# Mutations in a minibinder against an SCP2 domain-containing protein

The target was an SCP2 domain-containing protein from Thermotogota.

Target sequence: MTAEKIARIIKEHFDEISVGDFSGTFQIIVHGETSEAFSFIFSEGKMEFAKGKIDNPDCTIETDEATFQALLEGTKRPMAAFMTGKLKVTGNLDLALKFGQMLG

Starting binder: GNPYAREWKMNAYKFVKKLREEMRNPDGDEETIKILIDMLEEMIDILDDDDFIEEMKQRGFDDDYRELLKEFKKALKELAEILKKR

Here is the predicted structure of the unmutated complex.
Amino acid sequence: MTAEKIARIIKEHFDEISVGDFSGTFQIIVHGETSEAFSFIFSEGKMEFAKGKIDNPDCTIETDEATFQALLEGTKRPMAAFMTGKLKVTGNLDLALKFGQMLG
Amino acid sequence: GNPYAREWKMNAYKFVKKLREEMRNPDGDEETIKILIDMLEEMIDILDDDDFIEEMKQRGFDDDYRELLKEFKKALKELAEILKKR
């Protein structure tokens, strides 16, 4: 799965929902043959998504490529992936929970 | 032992402990409390999900770990009930 395809799927998902006044910065790391990094920045009712790392994210979420694909396809619930250890979450847990609800 | 199972057990214990500490002095608004209740109820449902149970077995969880999952589920139910009474 290419970074451009991932970006398109994510933008389409977030175009369908309102982010409200939620604020936070999230680093997503997807491990495959190479590790890819993505960032989500929520501010003032907007979401910015980009490839690459950001400094001092509020939360970092690490997963593998198969898990990430399953989450995007809707065949795996984010909480189930977390509980089986397929998502590693560090940082602000309250923000991570709110982010997960926007993806669900 | 199984390193995955050992790490999973430690993380489950830490999660329950952290929630108990936060629940002693909850300053969260109604939205935050509702999110926590929804999270706990989803975790409880997942612990009974056949797909989750099968994945845990594939990672080396055996019948001894089934008891661990029952105790974790019980702890999650107790925490959810406490939050609902607030």
């Amino acid at each position: 799965m290419t970074a451009e395809k991932i970006a398109r799927i994510i933008k389409e998902h977030f175009d369908e929902i309102s982010v409200g006044d939620f604020s936070g910065t999230f680093q997503i790391i997807v491990h495959g043959e190479t590790s890819e990094a993505f960032s989500f920045i929520f501010s003032e009712g907007k979401m910015e998504f980009a490839k690459g790392k950001i400094d001092n994210p509020d939360c970092t979420i690490e997963t593998d490529e198969a898990t990430f694909q399953a989450l995007l396809e809707g065949t795996k619930r984010p909480m189930a992936a977390f509980m089986t250890g397929k998502l590693k979450v560090t940082g602000n847990l309250d923000l991570a929970l709110k982010f997960g609800q926007m993806l669900g | 032992g199984n390193p995955y199972a050992r790490e999973w057990k430690m993380n489950a214990y830490k999660f329950v402990k952290k929630l108990r500490e936060e629940m002693r002095n909850p300053d969260g608004d109604e939205e935050t409390i509702k999110i926590l209740i929804d999270m706990l109820e989803e975790m409880i449902d997942i612990l009974d999900d056949d797909d989750f149970i099968e994945e845990m077995k594939q990672r080396g969880f055996d019948d001894d770990y089934r008891e661990l999952l029952k105790e974790f589920k019980k702890a999650l139910k107790e925490l959810a009930e406490i939050l609902k009474k607030r």

All structures and binding effects described here were predicted by computation, and none was measured.

## The binder's second and third helices

The first variant changed the binder's M to L at position 39 and D to Q at position 49, and the predicted effect was negative. In the starting design, M39 in helix 2 rested against target M79 and L97, and D49 in the following loop formed a salt bridge with target R77. Leucine is branched and glutamine uncharged, so either could have disturbed the fit, but the variant could not be docked reliably enough to tell. The starting design remained the parent.

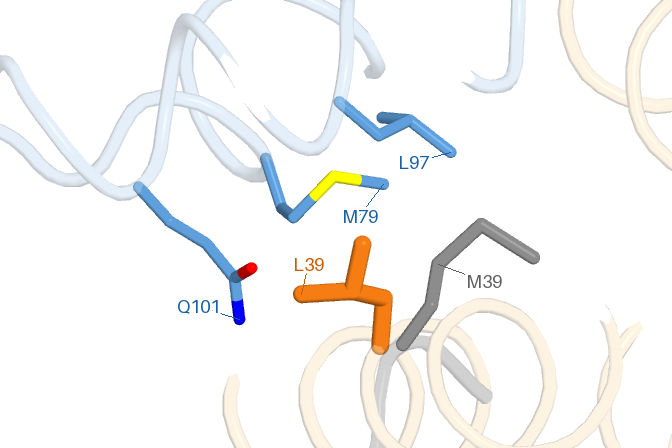
M to L at position 39 near target M79, L97 and Q101, with the old side chain in gray, the new one in orange and target residues in blue. Only one of the repeated predictions is pictured each time, with dashes for its possible hydrogen bonds; the text counts only contacts that most of the models share.

Changing F to Y at position 52 had a negative predicted effect. F52, in helix 3, lay against target M83 and T84. Tyrosine adds a hydroxyl that may be costly to bury there, although this variant's placement was too uncertain to show it. The parent was kept.

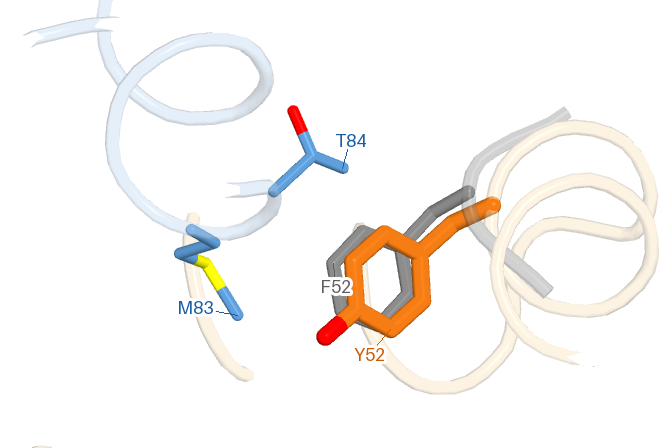
F to Y at position 52, beside target M83 and T84.

For L to V at position 36, the predicted effect was neutral. Both side chains only grazed target L97 from helix 2, so shortening the leucine probably gave up little. The mutation was not retained.

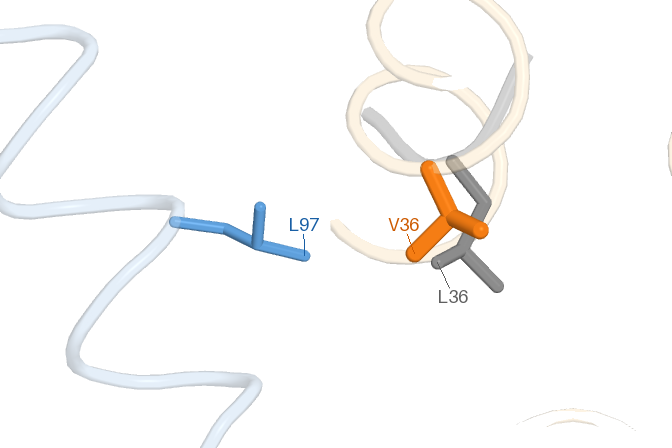
L to V at position 36, beside target L97.

## The first helix and the target surface around M83

The next variant combined Y to F at position 4 with E to R at position 22, both in helix 1. Its predicted effect was positive, and it became the parent. F4 still lay against target T84 but lacked the tyrosine's hydrogen bond to that residue's backbone. Whereas E22 had made no lasting contact, R22 leaned on target D94 and formed a salt bridge with it.

Elsewhere, binder K18 gained a hydrogen bond to the backbone of target G91, binder D29 paired with target K98, and binder T32 met target D94, while the binder's D49 lost its bridge to R77. Placing a positive charge opposite an aspartate is a plausible source of the gain, but neither mutation was tested alone.

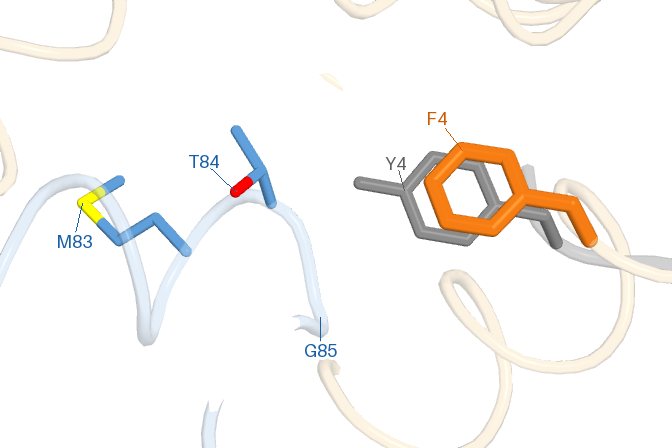
Y to F at position 4, near target M83, T84 and G85.

W to R at position 8 produced a large negative predicted effect and was discarded. W8, in helix 1, had hydrogen-bonded to the backbone of target M83, whereas R8 found no stable partner. The binder shifted, bringing its F15 onto target L93 and its F72 onto target M83 but losing the contacts recently gained by K18, D29 and T32. The rigid tryptophan ring may have helped set the binder's orientation.

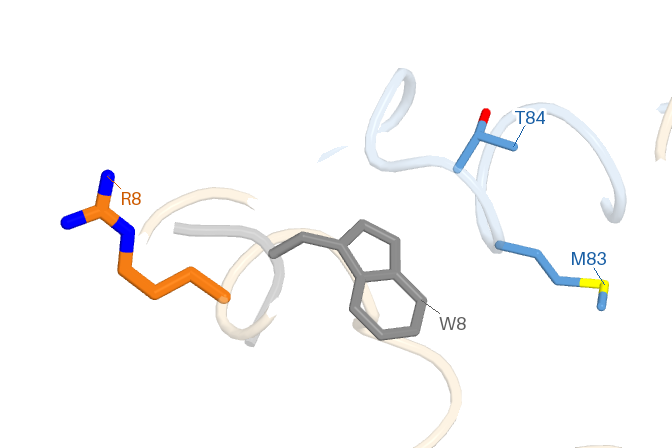
W to R at position 8, near target M83 and T84.

A to I at position 12 was then paired with F to Y at position 52, with a negative predicted effect. Position 12, in helix 1, had no consistent contact with the target as either residue. Y52 stayed against target M83 and T84 and added a hydrogen bond to the M83 backbone. Tyrosine had already been unfavorable alone, which made it a likely contributor despite the new bond, though the bulkier I12 could also have mattered. Neither mutation was kept.

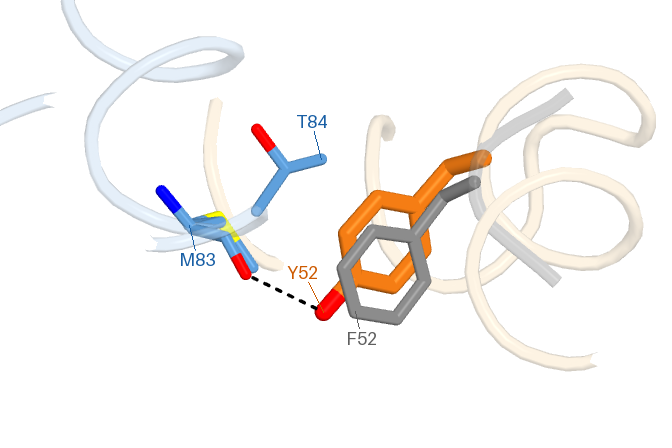
F to Y at position 52, with target M83 and T84.

## The target's M79 to G85 stretch and nearby L97

The predicted effect of M to S at position 39 was positive, making this variant the new parent. Methionine had reached both target M79 and L97, while serine touched only L97. Binder F72, in helix 4, settled onto target M83. At the same time, binder R22 stopped packing against D94, D29 lost its bridge to K98, and L36 left L97. A smaller side chain may have let the helices seat more comfortably, but the contacts alone did not explain the gain.

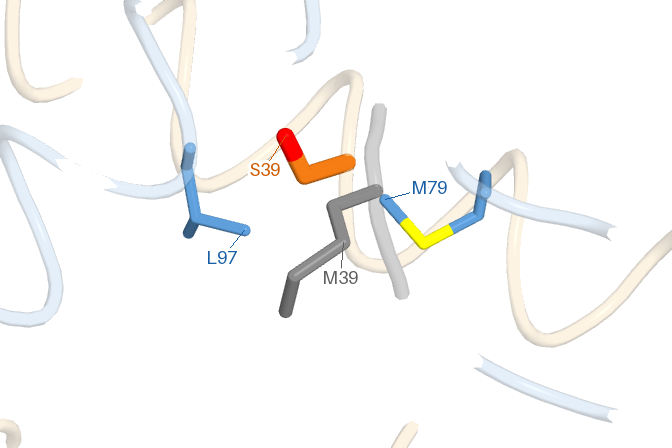
M to S at position 39, near target M79 and L97.

On this parent, W to R at position 8 again had a negative predicted effect. This time the arginine formed a salt bridge with target D64 and lay against target G85, in place of the tryptophan's bond to the M83 backbone. Binder E42 and I46 gained packing against target R77, but F72 came off M83. The new charge pair apparently could not replace what tryptophan supplied, and W8 stayed.

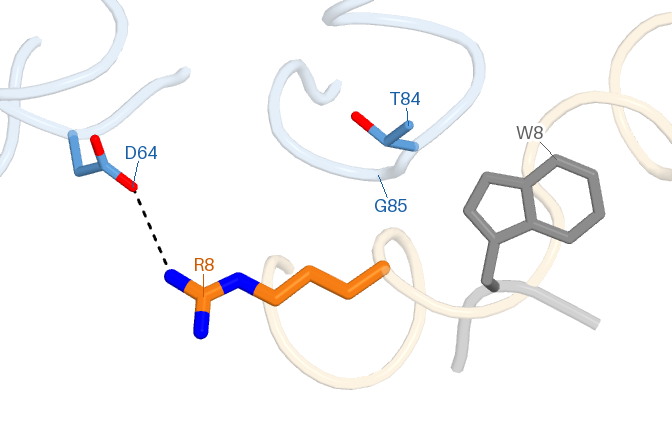
W to R at position 8 near target D64, T84 and G85, with the old binder superimposed on the new pose.

A variant with F to R at position 15 also gave a negative predicted effect and was set aside. From helix 1, F15 had contacted the hydrophobic target residues F82 and L93. R15 remained against F82 and hydrogen-bonded to its backbone, but no longer met L93. This patch seemed better served by a nonpolar ring than by a charged group.

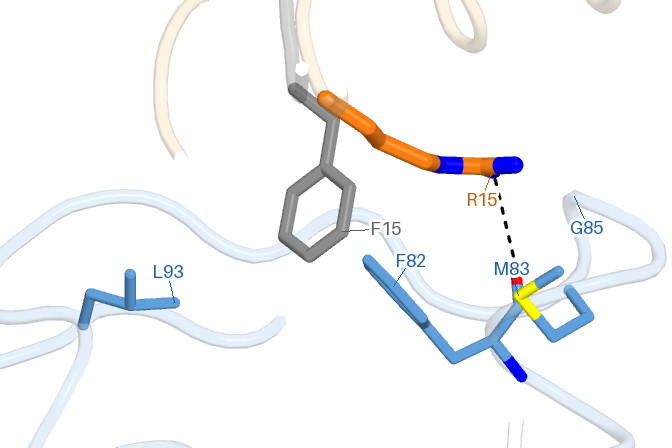
F to R at position 15, among target F82, M83, G85 and L93.

Replacing L with A at position 47, in helix 2, left the predicted binding essentially unchanged. Leucine had pressed against target M83, which alanine scarcely reached. Binder I46 gained contact with target R77, while binder E55 lost a salt bridge to target K86 and F72 left M83. Other binder residues also surrounded M83, perhaps making the leucine dispensable. The parent kept L47.

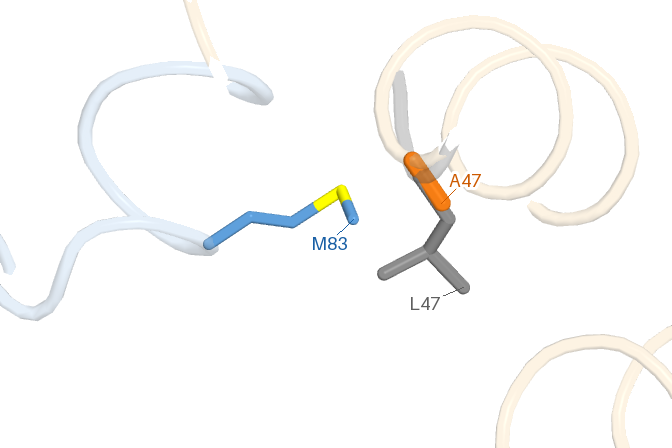
L to A at position 47, beside target M83.

E to Y at position 7 was neutral in its predicted effect and was not carried forward. The glutamate in helix 1 had no regular partner on the target, and tyrosine merely brushed target G85 and K88. Such glancing contact probably buried too little surface to matter.

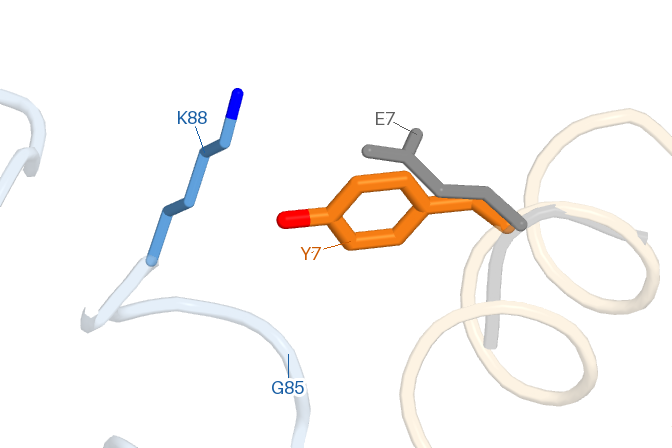
E to Y at position 7, near target G85 and K88.

## The target's L97 to Q101 helix face and G85 loop

With I to V at position 35, the predicted effect was positive, and the variant became the parent. Both residues sat in helix 2 against target L97, K98 and Q101. Valine keeps isoleucine's branched, nonpolar character with one carbon fewer, so it may have fitted more easily against the target helix. The contacts themselves did not distinguish the two.

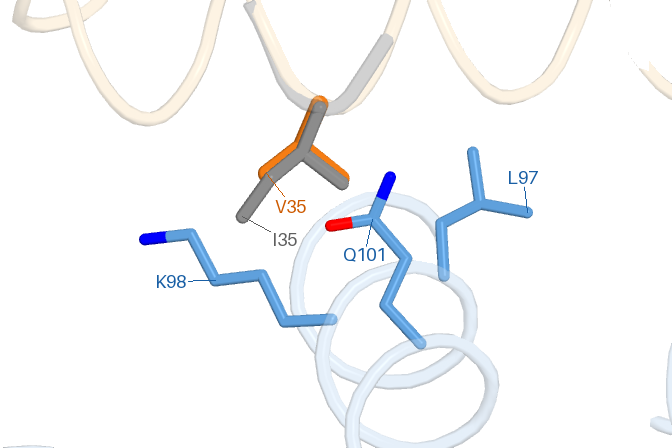
I to V at position 35, against target L97, K98 and Q101.

Mutating W to H at position 8 had a large negative predicted effect. Histidine gave up the bond to the M83 backbone and instead lay along target G85, K86, L87 and K88, hydrogen-bonding to their backbone. Binder I46 gained contact with target R77, and F72 again left M83. As with arginine, new polar contacts did not compensate, suggesting that the size of tryptophan and the placement of its bond mattered. W8 was retained.

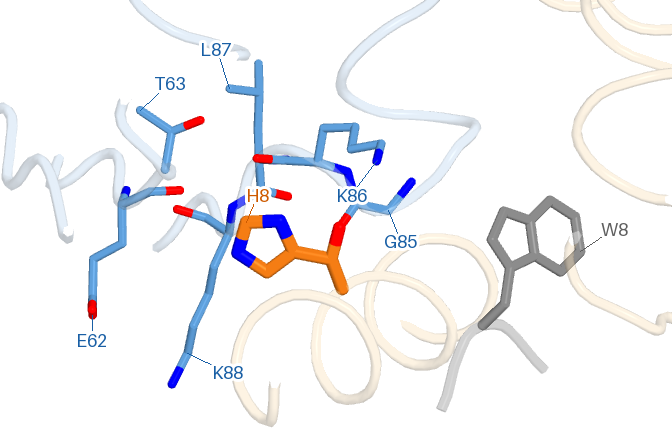
W to H at position 8 near target G85, K86, L87 and K88, with the old binder superimposed on the new pose.

The following variant carried V to R at position 35 and L to Q at position 47. The predicted effect was strongly negative, and both were dropped. In the parent, V35 met target L97, K98 and Q101, and L47 met target M83. Both mutations put polar groups at sites of nonpolar packing, but no dependable bound arrangement emerged, and their contributions could not be separated.

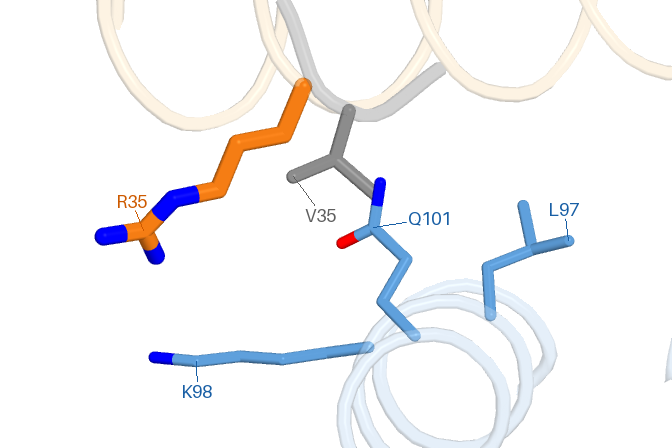
V to R at position 35, near target L97, K98 and Q101.

K to N at position 18, together with V to R at position 35, likewise had a large negative predicted effect. The shorter N18, in helix 1, lost the lysine's hydrogen bond to the backbone of target G91. R35 still touched target K98 and Q101, but it left L97 and brought its positive charge close to that of K98.

Binder F4 gained contact with target T84, while binder F15, R22 and T32 lost their packing on target F82, L93 and D94, respectively. Charge repulsion at position 35 would fit both variants containing R35, although that mutation was never isolated. The parent stood.

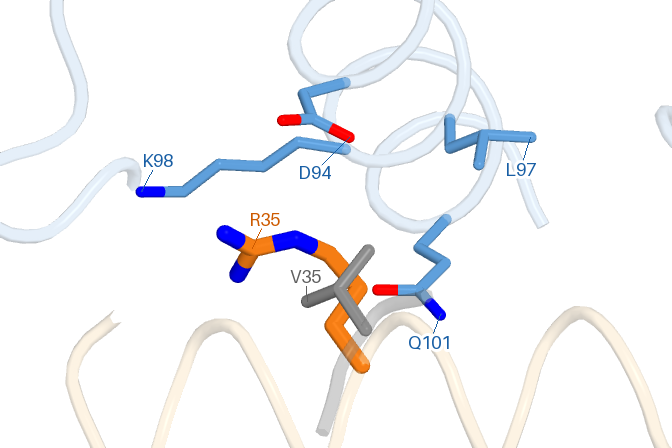
V to R at position 35, with target D94, L97, K98 and Q101.

## The rim at target R77, T84 and K86

For R to E at position 59, in helix 3, the predicted effect was negative. R59 had hydrogen-bonded to the backbone of target T84 despite lying near the positively charged target K86. E59 formed a salt bridge with K86 but lost the backbone bond. That bond may have been worth more than a charge pair at the rim, and the arginine was kept.

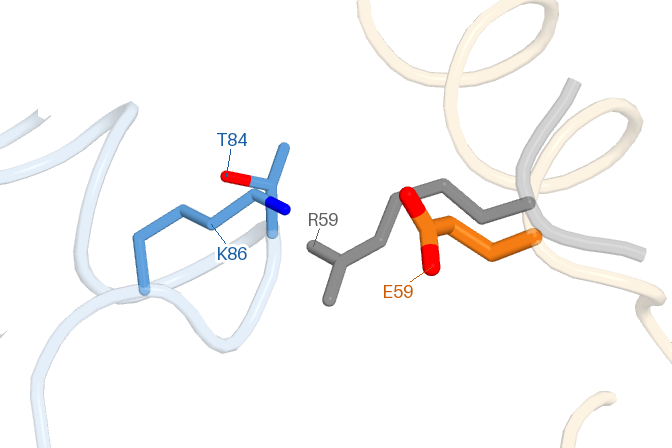
R to E at position 59, near target T84 and K86.

E to Q at position 42, in helix 2, gave a negative predicted effect and was not adopted. Glutamine preserved the contact with target M79 but lost the salt bridge to target R77. Because the two side chains are nearly the same size, the missing charge was the likely cause.

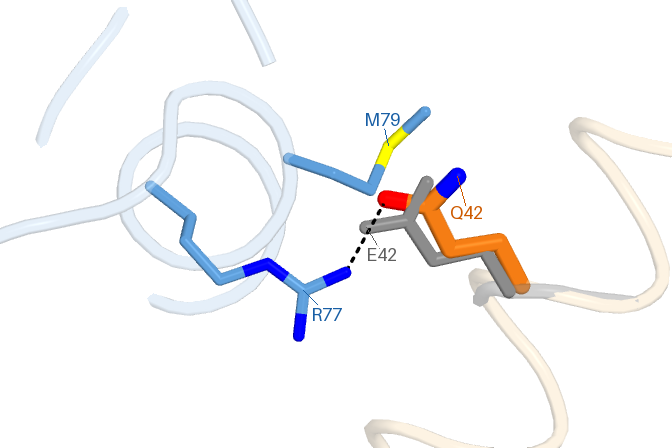
E to Q at position 42, beside target R77 and M79.

Combining E to D at position 42 with F to Y at position 52 had a strongly negative predicted effect. D42 kept both the bridge to target R77 and the contact with M79. Y52 again lay on target M83 and T84 and bonded to the M83 backbone. Binder L36 and M43 gained contact with target D94 and F82, respectively, but binder V35 left L97 and E55 lost its bridge to target K76. The shorter acid and the added hydroxyl may each have strained the fit, and neither was retained.

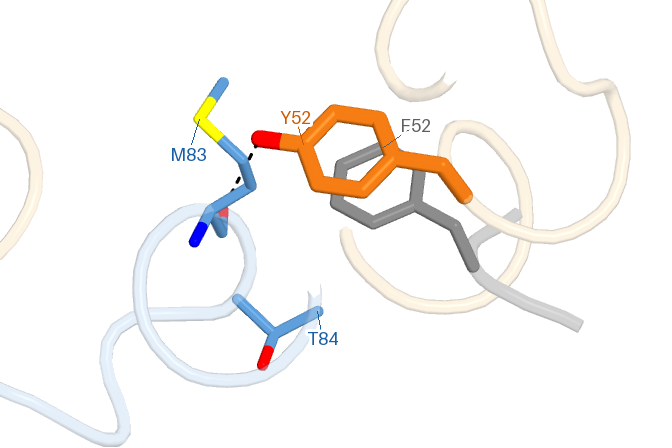
F to Y at position 52, against target M83 and T84.

## The interface as a whole

The best design carried Y to F at position 4, E to R at position 22, I to V at position 35 and M to S at position 39. Its predicted binding was far better than that of the starting design, and its interface was modelled with confidence.

Final binder: GNPFAREWKMNAYKFVKKLRERMRNPDGDEETIKVLIDSLEEMIDILDDDDFIEEMKQRGFDDDYRELLKEFKKALKELAEILKKR

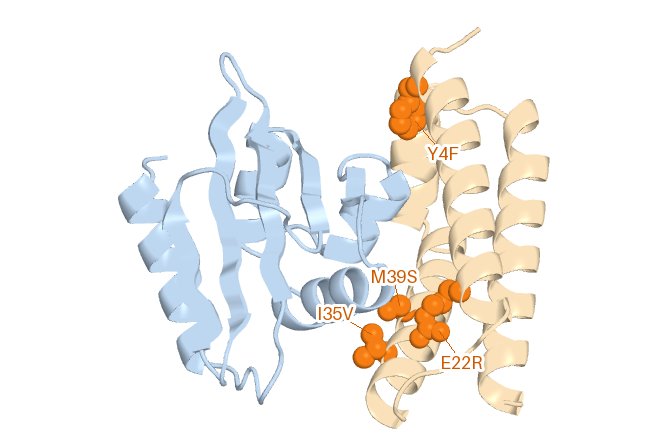
The final complex, with the target in pale blue, the binder in pale orange and side chains that differ from the start as orange spheres.

The predictions favored a nonpolar center over target M79, A80, F82 and M83, supplied by binder F15, M43, I46, F52 and F72, with L47 tolerating a cut to alanine. Facing target L97, they favored modest side chains: valine at position 35 and serine at position 39.

Around that center, the favored design hydrogen-bonded to the target backbone through W8 at M83, K18 at G91 and R59 at T84. It also matched charges, with binder R22 opposite target D94, E42 and D49 opposite R77, and E55 opposite K76 and K86, while binder T32 hydrogen-bonded to target K98.

The predictions argued against replacing W8 with arginine or histidine, putting arginine at position 15 or tyrosine at position 52, neutralizing E42, and reversing the charge of R59. Less directly, they also disfavored arginine at position 35, next to target K98. A new hydrogen bond or salt bridge was repeatedly not enough to improve predicted binding when it displaced an existing backbone bond or nonpolar contact.